Biochemist: The target is a bacterial addiction module toxin of the HicA family: MPKIVAISASKLRKIFEKAGFKCARIEGDHYVYTKPGITRPVVIPNWAEVPVFIIKNNLRTANISREEYFEILKEI

The starting antibody Fv, numbered sequentially along each chain, is: VH: QVQLQQSGPRLVRPSQTLSLTCAISGDSISKAFYFWNWIRQSPSRGLEWLGYTHYYGRWTNDYAVSVKSRITVNPDTSRNQFTLQLNSVTPEDTALYYCAREFNTYYFDYWGQGTLVTVSS VL: QSALTQPASVSGSPGQSITISCTGTSSDGVDMDFVSWYQQHPDKAPKVLLYYVNQRASGVSSRFSGSKSGNTASLTISGLQAEDQADYHCSSSITPNHLVFGGGTKLTVL

Computed backbone of the complex, before any changes:
């Protein structure tokens, strides 16, 4: 199984958009994404490189499996 | 140096509402990266997560199933604080109550000093 | 019963290494990749030691380390010292995006 590595905020935002999330708000240097049925919002820092622990946290919050993440990543 | 300072009554009668306040210094309650939580601790139940309030242009909340029907967590941006209201308390709500900051979810990096609340007649 | 299980107590002598376990079940929706550990001395608030299994919080001694195997996370304290005598709590994410704590472990330094 490939390892999750740091990626840009721009790329991470596209992953969540493909997973059905919409940008609900921009708060300072963060993007806030929401999806119906997901109680907690996904918060993405606007960084050139988003650390792995933030990516993993966002995937858990979004109920996106590791397999689904890599499937989406292939299309970007 | 983020600090969370708690206040509120230590004795509450059964069927009344428990109300506690957490004042934040060294940080702003209105940041999207932070979730502002209440957690309680008792000998019989240990640490128990209760719920949070969170800001991203508006306020959202989520609460533990065990208290969801009785709990409200309210922000106060003008005073940079948030409150816990727990309705219809019973002696089982006797506990040491903590407020805590959650950074980008699932762990609590700053805690208030704790408030022991006794529910008895 | 908590979805995270810890031993009620552990003990060790100064200079030894000890390990405290925290076991979850996938049927309860607990994700052990998000385990955090807290130290709590008497009459004090919990203090975060580790998050995301093995990431040390700022200012935490390298004597504290974390690992995970299957559904069990472990906190290891090496070079045990008297001031390590405290309660230790694990917590993690539980579906649907809630949080749960283990029952806590009392560490006695002999």

Structural biologist: Every structure and outcome here reflects a computed view of the interface, with nothing measured at the bench.

Biochemist: What does VH Glu102Thr/VL Phe34Arg do, in CDR-H3 and CDR-L1?

Structural biologist: Computed binding goes down sharply. In the starting design, our reference, VH Glu102 forms a salt bridge with target Arg40, and VL Phe34 lies against target Lys56, Asn57 and Arg60. The candidate cannot be placed reliably, but removing an acid and adding a base probably suits this positive surface poorly.

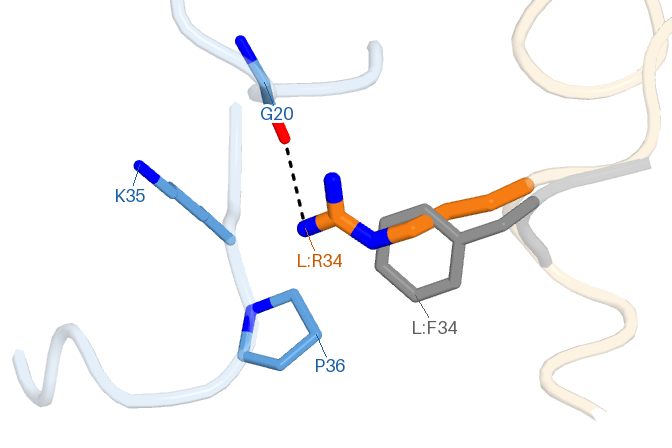
VL Phe34Arg, with the old binder overlaid on the new pose, showing the old side chain in gray, the new in orange, and target Gly20, Lys35 and Pro36 in blue. These views use one predicted model apiece and draw its polar contacts as dashes; some don't hold up in repeat predictions, and the text doesn't count them.

Biochemist: And VL Ser93Glu alone, in CDR-L3?

Structural biologist: It is predicted to be severely damaging. The serine hydrogen-bonds to target Arg60 through both backbone and side chain. Glutamate offers a complementary charge but may be too long, though there is no dependable pose to confirm that.

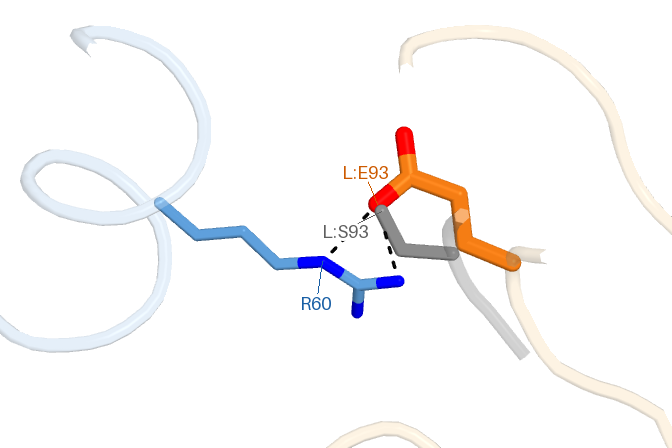
VL Ser93Glu with target Arg60.

Biochemist: What about VH Phe35Trp/Thr105Asp, in CDR-H1 and CDR-H3?

Structural biologist: The modelled interface deteriorates badly, leaving the pose uncertain. In the reference, VH Phe35 rests against target Arg40, and VH Thr105 against target Asn57. A larger ring might crowd the site, or burying the aspartate might be costly.

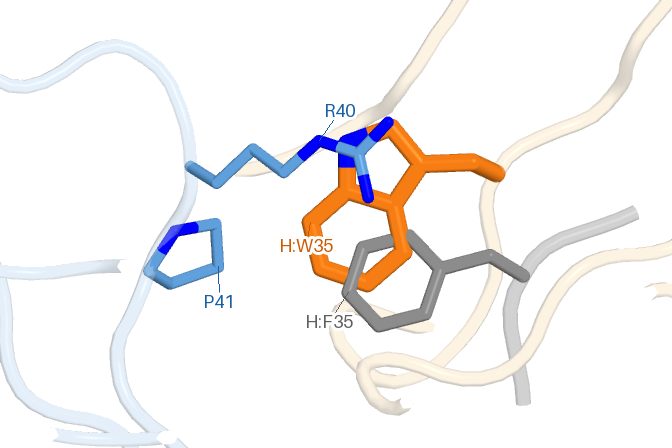
VH Phe35Trp with target Arg40 and Pro41.

Biochemist: How does VH His54Tyr/VL Asp31Leu/VL Ser93Asp fare, across CDR-H2, CDR-L1 and CDR-L3?

Structural biologist: It is predicted to be strongly deleterious. VH His54 originally touches target Pro41, while both VL residues engage target Arg60. Disturbing that arginine's polar partners is a plausible cause, but with no trustworthy pose the explanation stays open.

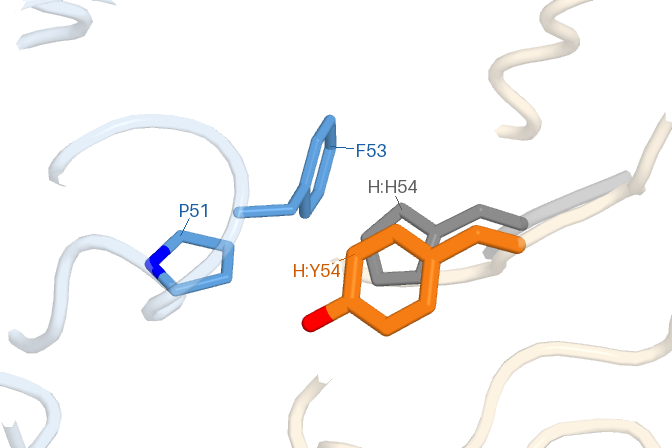
VH His54Tyr with target Pro51 and Phe53, the old binder overlaid on the new pose.

Biochemist: And VH Asn104Asp/VL Phe34Gln/VL Thr95Asp, in CDR-H3, CDR-L1 and CDR-L3?

Structural biologist: Computed binding goes down steeply, and no clear pose emerges. VH Asn104 and VL Thr95 normally hydrogen-bond to target Asn57 and Arg60, respectively. Extra negative charge apparently cannot make up for altering them and removing the VL Phe34 ring.

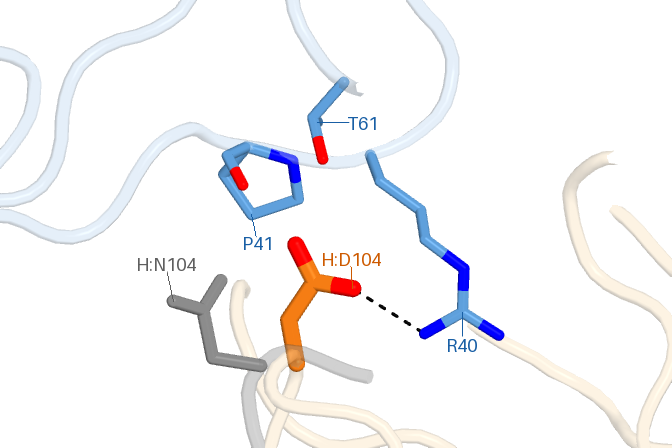
VH Asn104Asp with target Arg40, Pro41 and Thr61, the old binder overlaid on the new pose.

Biochemist: What happens with VH Asn104Tyr alone?

Structural biologist: The modelled interface improves, and this becomes the reference. Tyrosine keeps the backbone hydrogen bond to target Asn57, lies against target Val43, and adds hydrogen bonds to target Arg40, Asn58 and the Pro41 and Val43 backbones. Its long, hydroxyl-tipped ring seems to outweigh losses that include the VH Glu102 salt bridge.

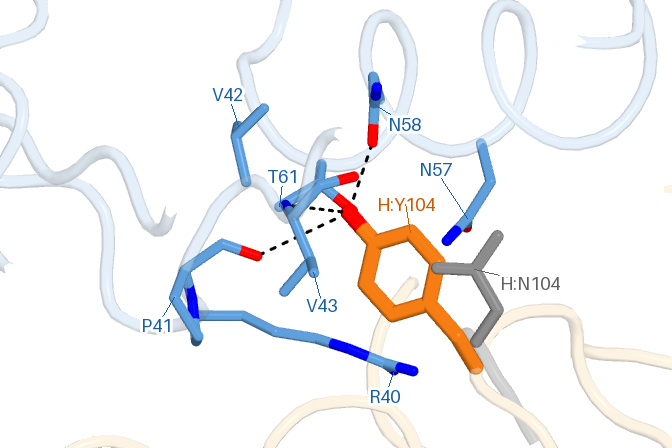
VH Asn104Tyr with target Arg40, Pro41, Val42, Val43, Asn57, Asn58 and Thr61.

Biochemist: How about VH Ser30Thr, in CDR-H1?

Structural biologist: It is predicted to be deleterious. Either residue only grazes target Glu27, so the local contacts do not explain it. Elsewhere, the VH Glu102 salt bridge returns, but VH Tyr106 loses hydrogen bonds to target Arg40 and Arg60.

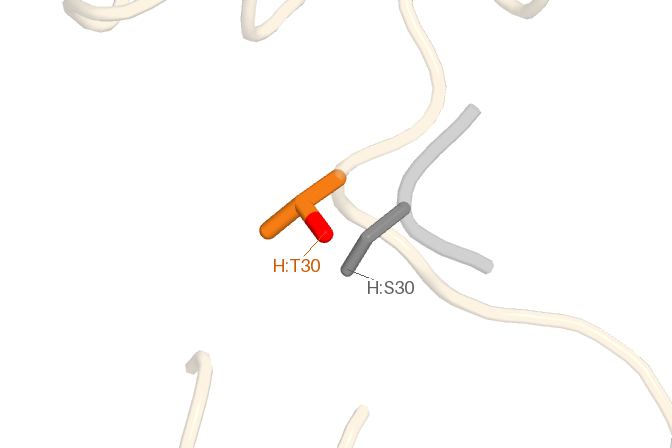
VH Ser30Thr, with no target residue near enough to draw.

Biochemist: And VH Thr105Leu, in CDR-H3?

Structural biologist: Computed binding goes down. Leucine meets target Phe53, Ile54 and Asn57 just as threonine does. Its bulk may shift the loop in this reference, since VH Phe103 leaves target Phe53 and VH Tyr104 loses its hydrogen bond to the target's Val43 backbone.

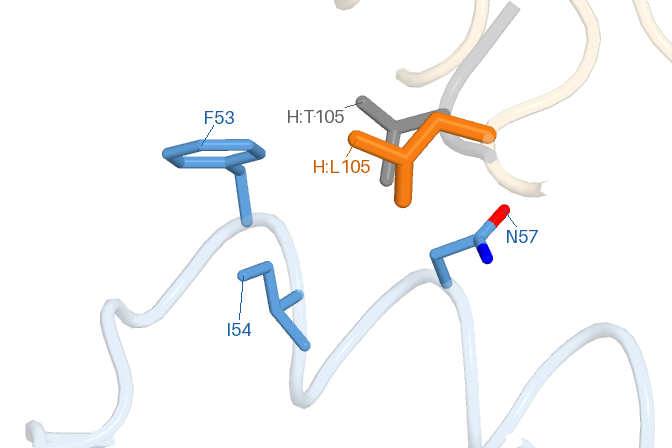
VH Thr105Leu with target Phe53, Ile54 and Asn57.

Biochemist: What comes of VH Ser30Thr/Phe33Ile/Tyr56Leu, in CDR-H1 and CDR-H2?

Structural biologist: The combination is predicted to be beneficial and becomes the reference. VH Ile33 keeps target His30 and Val43, gives up Pro45 and Ile54, and gains a backbone hydrogen bond to Glu27. VH Leu56 retains target Val32 and Pro41 and adds Arg25, while VH Thr30 stays peripheral. Smaller aliphatic side chains may let the loops settle against the target's strands, but no single swap can take the credit.

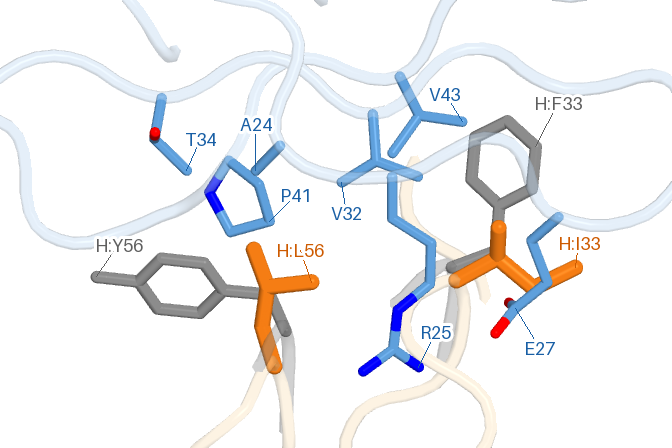
VH Phe33Ile/Tyr56Leu with target Ala24, Arg25, Glu27, Val32, Thr34, Pro41 and Val43, the old binder overlaid on the new pose.

Biochemist: What about VH Ala32Val/VH Tyr52Trp/VL Ser93Arg, in CDR-H1, CDR-H2 and CDR-L3?

Structural biologist: It is predicted to be neutral, so the reference stays. VH Val32 still meets target Glu27 and Val32, and VH Trp52 still meets target Arg40. VL Arg93 trades hydrogen bonds to target Arg60 for ones to target Asn57 and Thr61, perhaps offsetting the like charge it brings near that arginine.

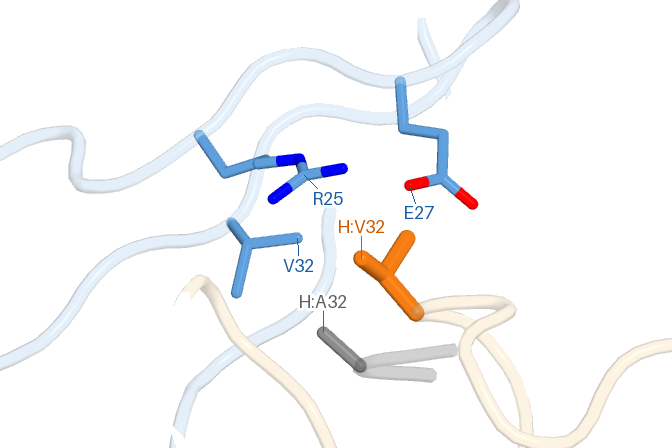
VH Ala32Val with target Arg25, Glu27 and Val32.

Biochemist: And VH Tyr104His, back in CDR-H3?

Structural biologist: The swap is predicted to be tolerated, but is not kept. Histidine still touches target Val43, loses target His30, and makes its backbone hydrogen bond to target Arg40 instead of Asn57. A smaller polar ring seems sufficient here.

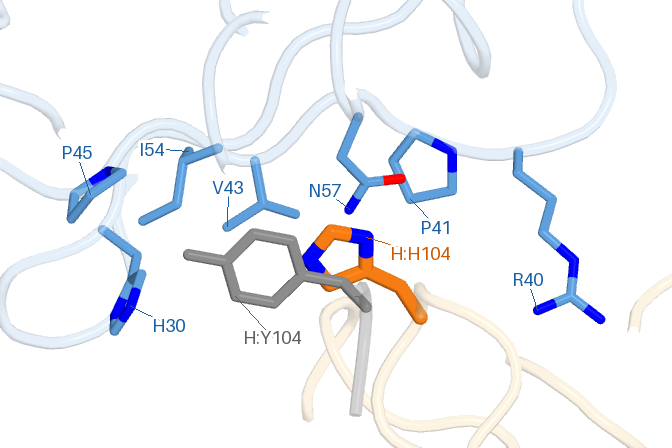
VH Tyr104His with target His30, Arg40, Pro41, Val43, Pro45, Ile54 and Asn57.

Biochemist: How does VH Leu56Ile/VH Glu102Asn/VL Pro96Gly do, in CDR-H2, CDR-H3 and CDR-L3?

Structural biologist: The modelled interface deteriorates greatly. VH Asn102 cannot replace the reference's salt bridge to target Arg40. VH Ile56 exchanges target Arg25 and Pro41 for Ala24 and Thr34, and VL Gly96 loses proline's faint contacts. The missing charge is a likely contributor, though glycine could also loosen its loop.

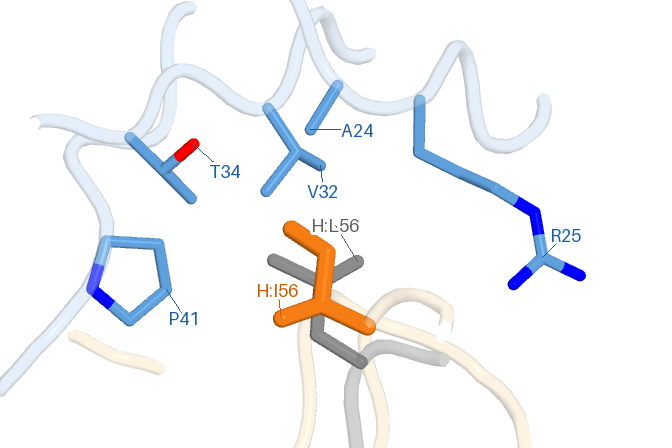
VH Leu56Ile with target Ala24, Arg25, Val32, Thr34 and Pro41.

Biochemist: What does VH Phe35Glu do, in CDR-H1?

Structural biologist: It is predicted to be damaging. Glutamate gains a salt bridge to target Arg40 but loses the ring's contact with target Pro41. The new ion pair probably fails to repay the lost aromatic surface and the cost of stripping water from the acid.

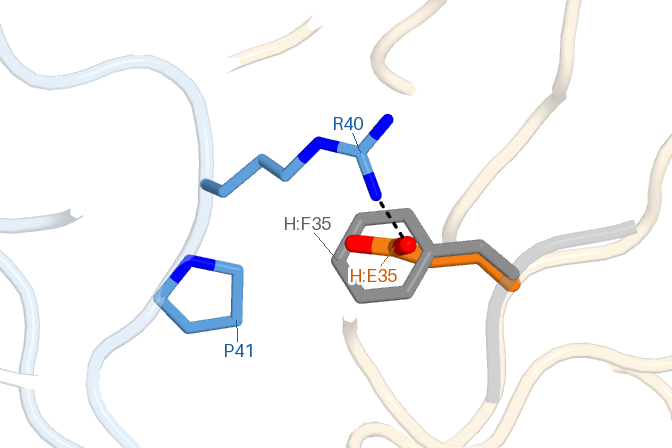
VH Phe35Glu with target Arg40 and Pro41.

Biochemist: And VH Leu56Gln/Thr105Ile, in CDR-H2 and CDR-H3?

Structural biologist: Computed binding is about level, and the reference stands. VH Gln56 abandons leucine's contacts to touch target Thr34 and hydrogen-bond to the target's Thr39 backbone. VH Ile105 keeps target Asn57 and adds Phe53, while VH Tyr106 loses its bond to target Thr61. These gains and losses may cancel.

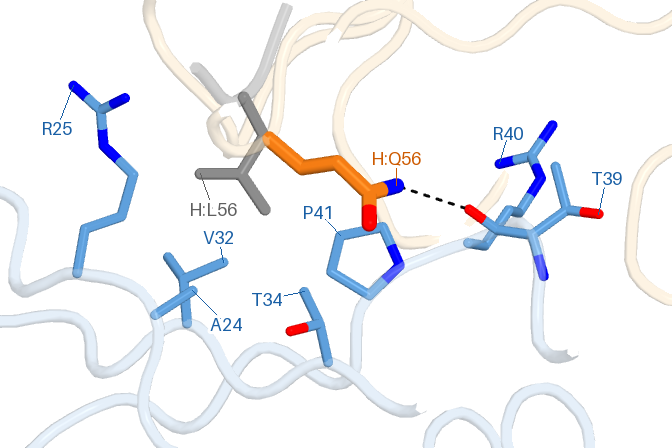
VH Leu56Gln with target Ala24, Arg25, Val32, Thr34, Thr39, Arg40 and Pro41.

Biochemist: What about VH Thr105Leu/VL Leu99Trp, in CDR-H3 and CDR-L3?

Structural biologist: Computed binding goes up, making this the reference. VL Trp99 lies against target Arg40, which leucine hardly reaches, and a broad aromatic face generally suits arginine. VH Leu105 adds target Ile54 to the existing Asn57 contact. That swap alone is deleterious in an earlier reference, which hints that tryptophan drives the gain, but the backgrounds differ and no candidate isolates it.

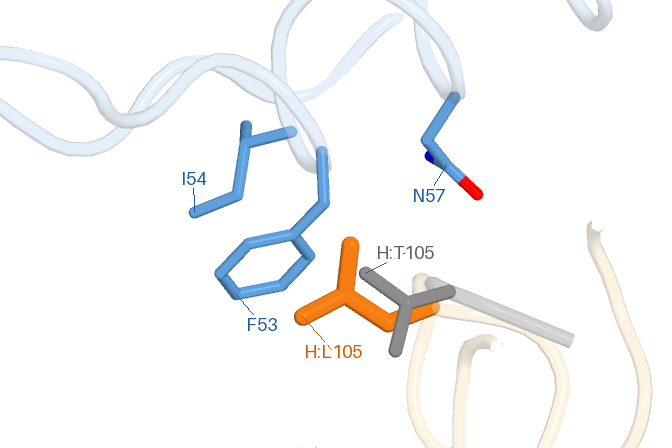
VH Thr105Leu with target Phe53, Ile54 and Asn57.

Biochemist: How about VL Asn97Leu, in CDR-L3?

Structural biologist: It is predicted to be neutral and is not carried forward. Both side chains sit against target Thr39 and Arg40, suggesting that their similar size matters more than polarity.

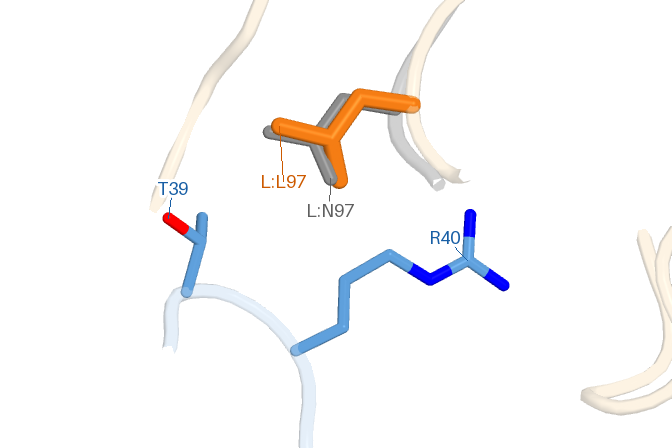
VL Asn97Leu with target Thr39 and Arg40.

Biochemist: And VH Glu102Tyr/VL Ser93Glu/VL Trp99Val, in CDR-H3 and CDR-L3?

Structural biologist: The modelled interface deteriorates. VL Glu93 replaces serine's hydrogen bonds with a salt bridge to target Arg60, but neither VH Tyr102 nor VL Val99 holds a consistent target contact. Depriving target Arg40 of both its acid partner and the tryptophan probably outweighs any gain.

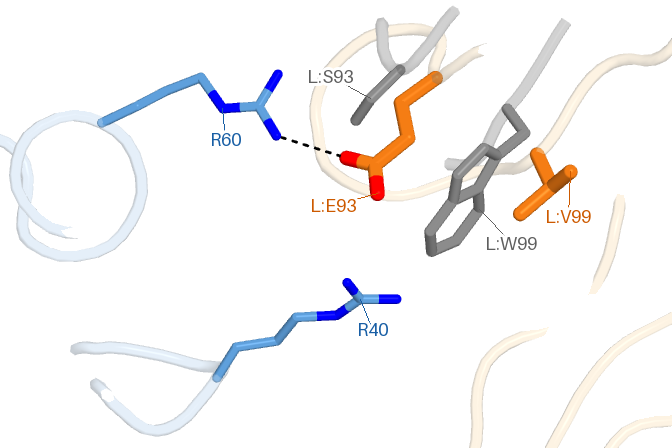
VL Ser93Glu/Trp99Val with target Arg40 and Arg60.

Biochemist: Which candidate ranks highest overall?

Structural biologist: The one carrying VH Ser30Thr/Phe33Ile/Tyr56Leu/Asn104Tyr/Thr105Leu and VL Leu99Trp. Its predicted binding is far better than the starting design's, and its interface is modelled with confidence. Its sequence is: VH: QVQLQQSGPRLVRPSQTLSLTCAISGDSITKAIYFWNWIRQSPSRGLEWLGYTHYLGRWTNDYAVSVKSRITVNPDTSRNQFTLQLNSVTPEDTALYYCAREFYLYYFDYWGQGTLVTVSS VL: QSALTQPASVSGSPGQSITISCTGTSSDGVDMDFVSWYQQHPDKAPKVLLYYVNQRASGVSSRFSGSKSGNTASLTISGLQAEDQADYHCSSSITPNHWVFGGGTKLTVL

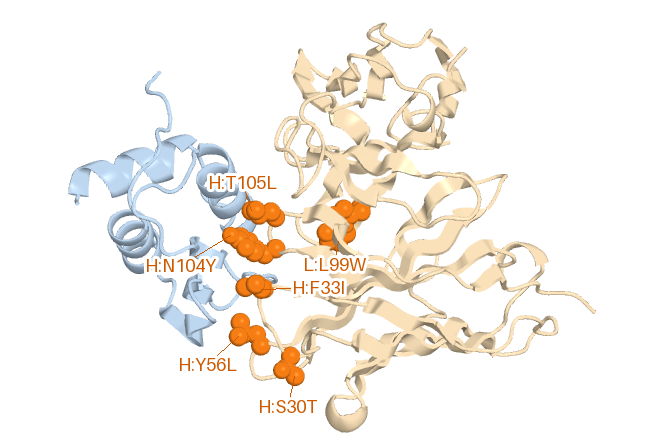
The whole final complex, with the target pale blue, the binder pale orange, and side chains that differ from the start as orange spheres.

Biochemist: So what does this target want from a binder?

Structural biologist: The predictions favor surrounding its two interface arginines with a mix of rings and well-placed polar groups. Target Arg40 takes an acid at VH Glu102 and aromatics at VH Phe35, VH Tyr106 and VL Trp99. Target Arg60 takes an acid at VL Asp31, a ring at VL Phe34 and hydrogen bonds from VL Ser93.

Along the target's strands, they favor aliphatic side chains at VH 33 and 56, backbone hydrogen bonds from CDR-H1 to target Arg25 and Glu27, and tyrosine or histidine at VH 104 against target Val43. A hydrophobic residue at VH 105 can cover the target's helix, although its value appears to depend on context. VL 97 accepts asparagine or leucine, and glutamine at VH 56 and arginine at VL 93 are each tolerated in combination.

They disfavor adding acids simply because the surface is basic: every candidate with a new acid at VH 35, 104 or 105, or VL 93 or 95, ranks lower. So does every candidate replacing VH Glu102 or VL Phe34, although those swaps always come with others.